# Substitutions in a minibinder against the phenylalanine–tRNA ligase beta subunit

The target is the phenylalanine–tRNA ligase beta subunit from Enterobacterales.

Target sequence used: MKFSELWLREWVNPAIDSEALSDQITMAGLEVDGVEPVAGSFNGVVVGEVVECGQHPNADKLRVTKVNVGGERLLDIVCGAPNCRQGLKVAVATIGAVLPGDFKIKAAKLRGEPSEGMLCSFSELGISDDHSGIIELPADAPIGTDIREYLKLDDNTIEISVTPNRADCLGIIGVGARCRCAEQSAAERAGNYAGCRDH

Starting binder: MRLYRRIADPDPSEEEPSMYDLYLIDDDGNVVGFMQASSESGYEFFSDVNGDLDEDNPYYQIMLDFIDEAGSYSNLPDL

Every structure and binding outcome described here comes from computation rather than experimental measurement.

1. Does the binder mutant E55D/I67K gain or lose affinity relative to the starting design? Prediction: neither; computed affinity is about the same. In a binder loop, the shorter D55 rests against target K109 just as E55 does. In the binder's helix, I67 only grazes target R111, whereas K67 puts a positive charge beside it, and the salt bridge from binder D68 to R111 disappears. These changes look unfavourable but carry no clear cost. The starting design remains the best design so far.

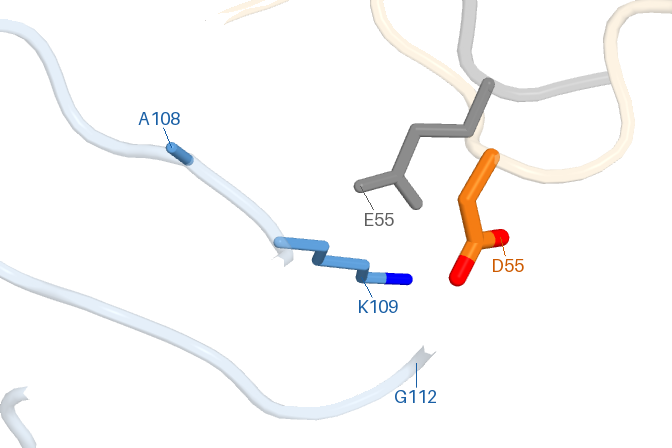
Binder E55D near target A108, K109 and G112, with the old side chain gray, the new one orange and target residues blue. Throughout, dashed lines are the polar contacts of just the one model drawn; a bond that most other predictions lack is treated as absent in the text.

2. Does F45Y/L53T disrupt the binder's association with the target? Prediction: no, modelled association is promoted. On the binder's fourth strand, Y45 keeps the contact F45 makes with target K106 and also reaches A108. Binder loop position 53 has no lasting target contact as either leucine or threonine. Tyrosine's extra reach is a plausible explanation, although neither substitution is tested alone. Both are carried forward, and each mutant is built on and compared with the best design so far.

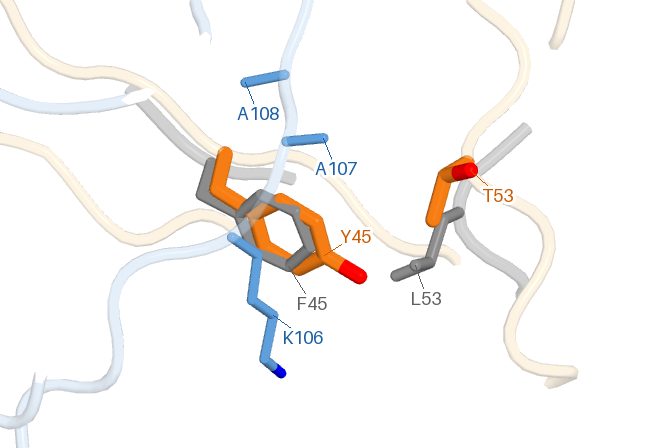
Binder F45Y and L53T, shown with target K106, A107 and A108.

3. Is the E40S mutant the better binder? Prediction: no, it is expected to be worse. From a binder loop, E40 hydrogen-bonds to target S121, S123 and H131, despite lying near the negative charge of E124. Serine bonds to S121 and E124 but gives up the bonds to S123 and H131, and binder E14 also loses its bond to H131. Glutamate's reach across this polar patch appears to be worth more than relief from charge repulsion, and E40 stays.

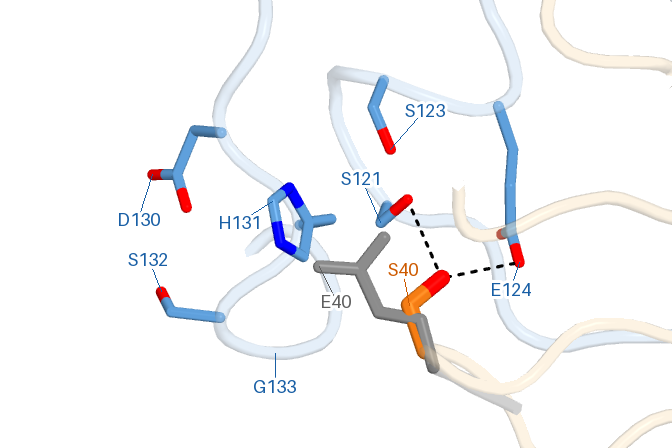
Binder E40S among target S121, S123, E124 and H131.

4. What effect does Y43Q/Y45E have on binding? Prediction: unfavourable; computed binding suffers. On the fourth strand, binder Y43 lies against target F103, I105 and M118 and hydrogen-bonds to the K106 backbone. Q43 retains only the F103 and M118 contacts, while binder E45 touches F103 in place of K106 and A108. Removing both rings probably leaves this largely nonpolar surface less well covered. Both tyrosines are retained.

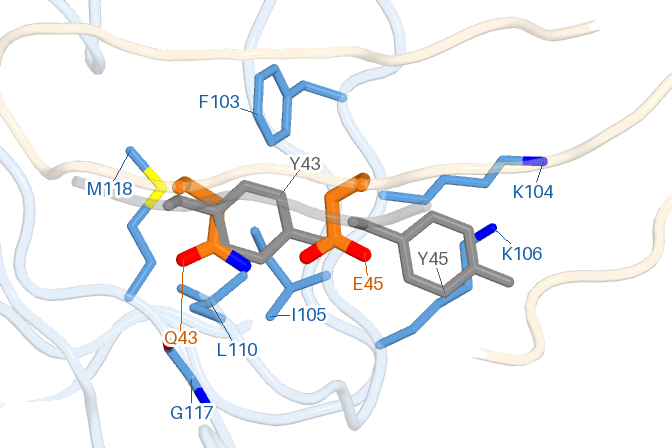
Binder Y43Q and Y45E with target F103, I105, K106 and M118.

5. Does the Q36E mutant gain or lose affinity? Prediction: it loses affinity in the model and is set aside. Either side chain, on the binder's third strand, leans on target F103, and the only contact lost is between binder P10 and target E124, so the contacts explain little. One possibility is that a negative charge is poorly tolerated against the phenyl ring, where it would be partly shielded from water.

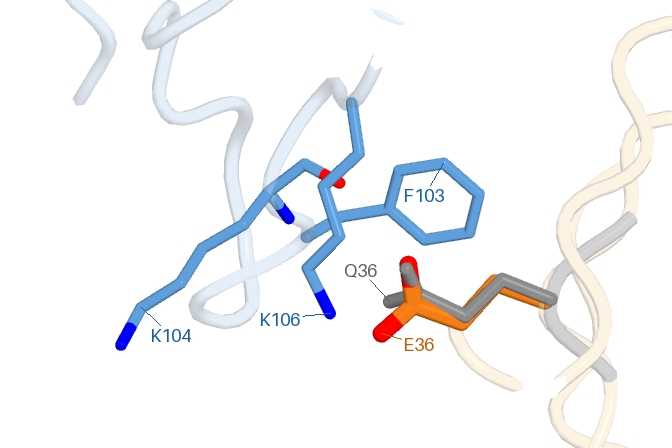
Binder Q36E beside target F103, K104 and K106.

6. Does A8I/Q36Y disrupt association? Prediction: yes, modelled association is weakened. Binder Y36 stays against target F103 and adds a hydrogen bond to E124. However, binder loop residue A8 also touches F103, and the bulkier I8 makes no consistent target contact, while binder E44 loses contact with target L110. The new bond may fail to repay the lost packing, though the two substitutions' effects cannot be separated. Neither is kept.

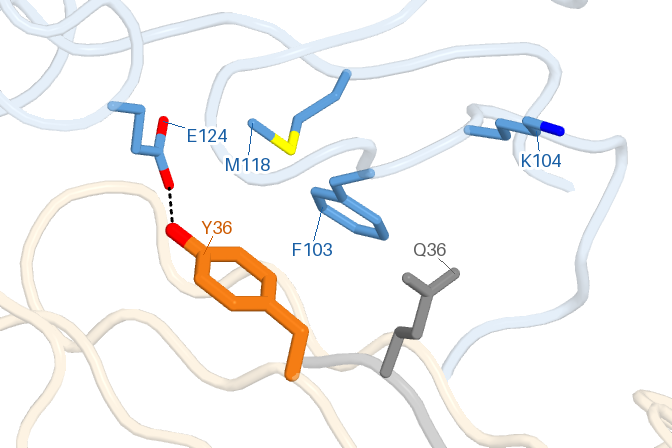
Binder Q36Y with target F103, K104, M118 and E124.

7. Is Q36R/E40S a better binder than the best design so far? Prediction: no, it is computed to be worse. Binder R36 preserves glutamine's contact with target F103. Binder S40 hydrogen-bonds only to target E124, replacing glutamate's bonds to S121, S123 and H131. Because E40S is unfavourable alone, it could account for this result without any harm from arginine. The pair is dropped.

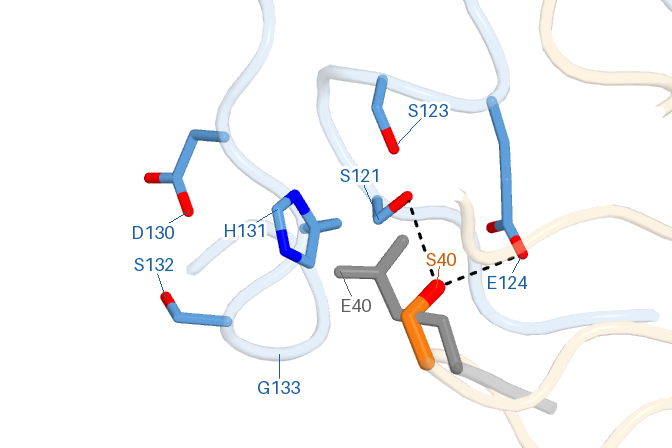
Binder E40S near target S121, S123, E124 and H131.

8. How does E16D/E55F affect binding? Prediction: unfavourably; expected binding declines. Both positions lie in binder loops. D16 exchanges packing against target H131 for a backbone hydrogen bond to it, and F55 settles against target K109, which E55 only brushes in the best design so far. These contacts offer no clear reason for the decline, but they show that added contact need not improve a design. Neither substitution is adopted.

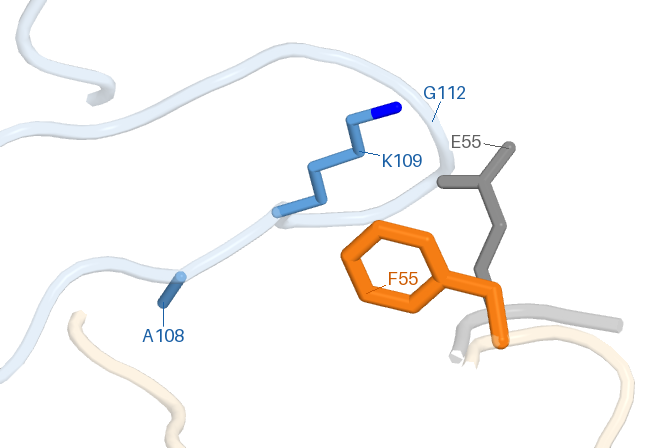
Binder E55F beside target A108, K109 and G112.

9. Does the L64M mutant gain or lose affinity? Prediction: it gains computed affinity. In the binder's helix, L64 presses against target R111, whereas M64 scarcely reaches it. Meanwhile, binder E55 acquires hydrogen bonds to the backbone of target R111 and G112. Flexible, unbranched methionine may let this target loop sit more comfortably against the binder, which would make the benefit indirect. M64 joins the best design so far.

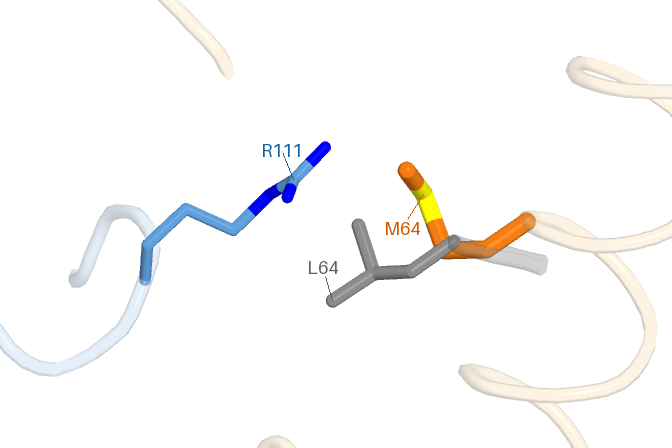
Binder L64M next to target R111.

10. Does D21Y/S47E disrupt association? Prediction: no, association is expected to strengthen. On the binder's second strand, D21 hardly meets target F103, but Y21 lies against that ring and hydrogen-bonds to the G101 backbone. On the fourth strand, binder E47 just grazes target K106, where S47 has no lasting contact. Tyrosine seems well suited to an aromatic neighbour bordered by exposed backbone, though attraction between E47 and K106 may also contribute. Both are carried forward.

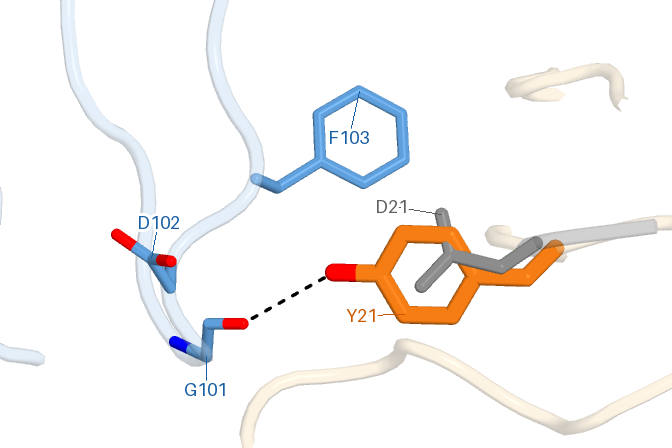
Binder D21Y with target G101, D102 and F103.

11. Is the Q36R/E44S mutant the better binder? Prediction: no, it is modelled as worse. In the best design so far, binder Q36 now hydrogen-bonds to the backbone of target K104. R36 touches F103 and K104 but lacks that bond and brings its positive charge near K106. On the fourth strand, shortening binder E44 to serine nearly removes its contact with target L110. Either change could be responsible, and neither is kept.

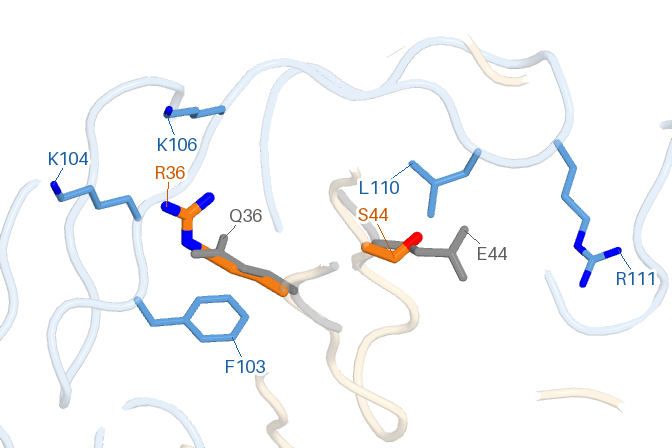
Binder Q36R and E44S with target F103, K104, K106 and L110.

12. What is the effect of E40Y/Y43F on binding? Prediction: strongly unfavourable; computed binding suffers greatly. Binder Y40 still touches target H131 but loses the hydrogen bonds to S121, S123 and H131. Binder F43 preserves the nonpolar contacts and adds target G117, yet loses the bond to the K106 backbone. New backbone bonds from binder Y21 and S41 do not compensate. The lost polar contacts probably matter, in unknown shares, and E40 and Y43 stay.

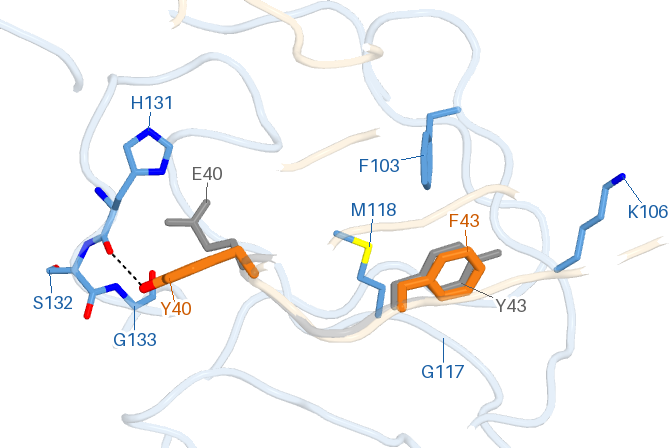
Binder E40Y and Y43F with target F103, K106, M118 and H131.

13. Does E40N/E55T gain or lose affinity? Prediction: it loses modelled affinity. Of glutamate's hydrogen-bond partners, binder N40 keeps only target S121. Binder T55 gives up the bonds to the backbone of target R111 and G112 and merely skims K109. Both replacements are polar, but they seem too short to span the same gaps. Their separate costs are unknown, and both glutamates remain.

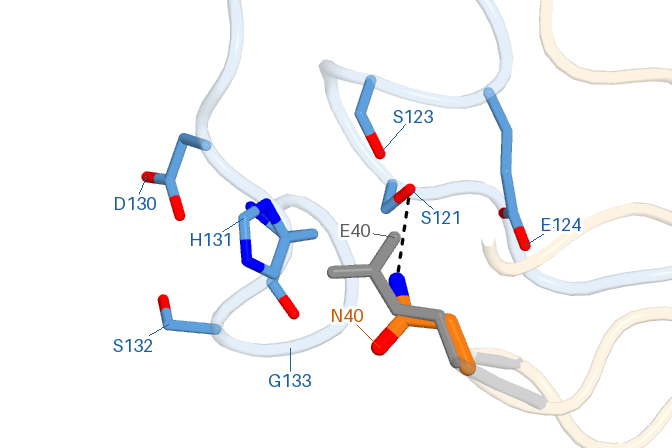
Binder E40N among target S121, S123, E124 and H131.

14. Does Y21D/Q36R disrupt association? Prediction: no, computed association is essentially unaffected. Returning binder position 21 to aspartate removes the bond to target G101 and most of the contact with F103. Binder R36 stays against F103 and bonds to the backbone of target D102 instead of K104. Arginine may compensate in this setting, or Y21 may matter less than its contacts suggest. The best design so far keeps Y21 and Q36.

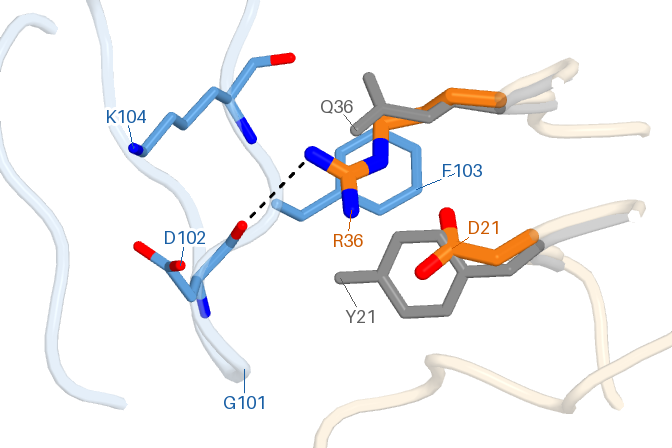
Binder Q36R and Y21D with target G101, D102, F103 and K104.

15. Is E14T/M64Y the better binder? Prediction: no, it is expected to be comparable, and it is not adopted. In a binder loop, T14 loses glutamate's hydrogen bond to target H131 but also removes a negative charge near D129. Binder Y64 makes fuller contact with target R111 than methionine does, while binder E55 loses its hold on that arginine. Gains and losses may roughly cancel.

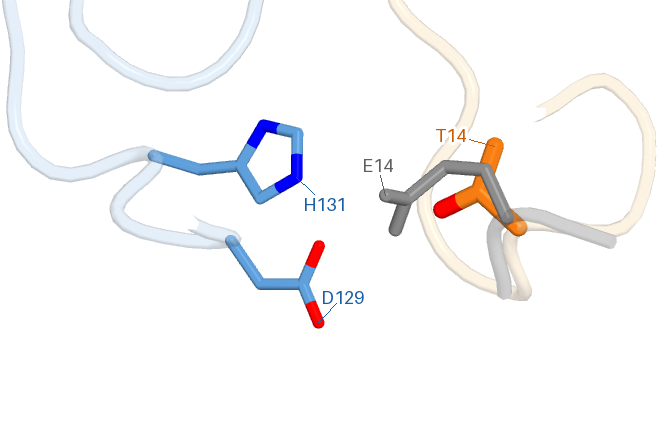
Binder E14T near target D129 and H131.

16. How does E55R affect binding? Prediction: very unfavourably; modelled binding falls sharply. Binder E55 rests against target R111 and hydrogen-bonds to the backbone of R111 and G112. R55 loses all of this and only brushes K109. A carboxylate can accept bonds from backbone NH groups, which arginine's side chain cannot, and a positive charge is probably unwelcome near target K109 and R111. E55 is retained.

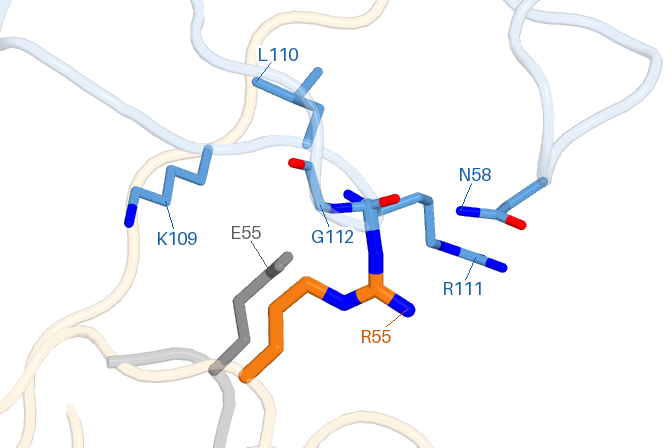
Binder E55R with target K109, L110, R111 and G112.

17. Does S38K/E44S gain or lose affinity? Prediction: it loses a great deal of computed affinity. On the third strand, binder S38 hydrogen-bonds to target E124. K38 forms a salt bridge with E124, touches M118 and bonds to the L119 backbone, but binder S41 loses its own bond to E124 and binder E40 its packing against target S121. Binder S44 again loosens the contact with target L110. Lysine may crowd a closely fitted polar site, although its effect is not isolated. Neither substitution is kept.

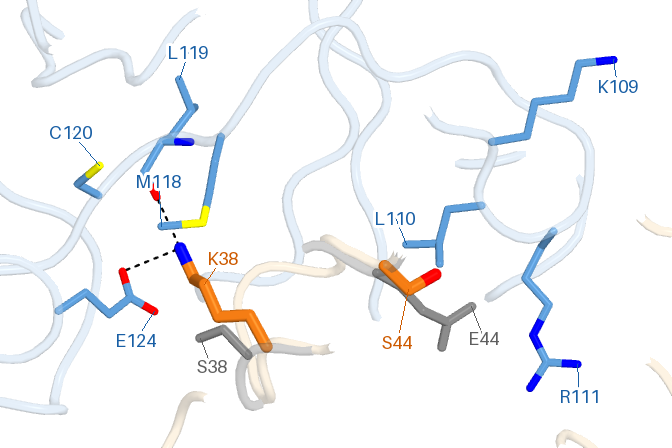
Binder S38K and E44S with target L110, M118, L119 and E124.

18. Does E16L/M19F disrupt association? Prediction: no, modelled association improves. On the second strand, binder F19 keeps methionine's contacts with target F103 and E124 and extends to L99 and M118. In the preceding loop, binder L16 lies against target H131 in place of a backbone hydrogen bond. Nearby contacts shift, with binder S18 meeting target E124 and binder A8 leaving F103. Fuller coverage of the nonpolar patch is a likely explanation, but the credit belongs to the pair, and both are kept.

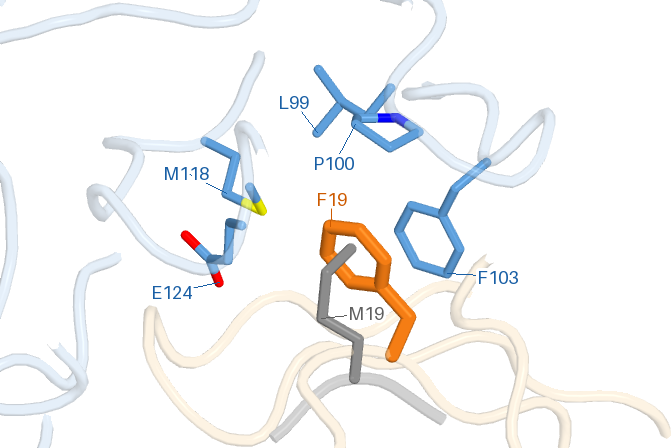
Binder M19F with target L99, F103, M118 and E124.

The best design overall carries E16L, M19F, D21Y, F45Y, S47E, L53T and L64M, and it is predicted to bind far better than the starting design, with a confidently modelled interface.

Final binder: MRLYRRIADPDPSEELPSFYYLYLIDDDGNVVGFMQASSESGYEYFEDVNGDTDEDNPYYQIMMDFIDEAGSYSNLPDL

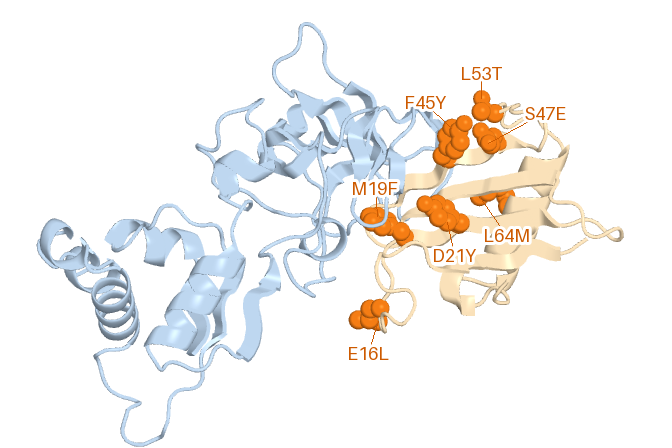
The whole final complex, with the target pale blue, the binder pale orange and side chains that differ from the start as orange spheres.

Against this target, the predictions favour aromatic coverage of the patch formed by target L99, F103, I105 and M118. Binder F19 and Y43 supply it, flanked by Y21, Y45 and a neutral Q36, although the evidence for each ring comes from paired substitutions.

Around that patch, the predictions favour polar side chains of suitable length. Binder E40 reaches target S121, S123 and H131, the small binder residues S38 and S41 bond to target E124, and binder E55 meets the backbone of target R111 and G112. Methionine is preferred to leucine at binder position 64, while binder L16 and E44 add packing against target H131 and L110, respectively.

The clearest things to avoid are serine at binder position 40, glutamate at 36 and arginine at 55. Paired substitutions also argue against asparagine or tyrosine at 40, replacing Y43, placing lysine at 38 and shortening E44. A new hydrogen bond or salt bridge is no assurance of better predicted binding when neighbouring contacts are lost along with it.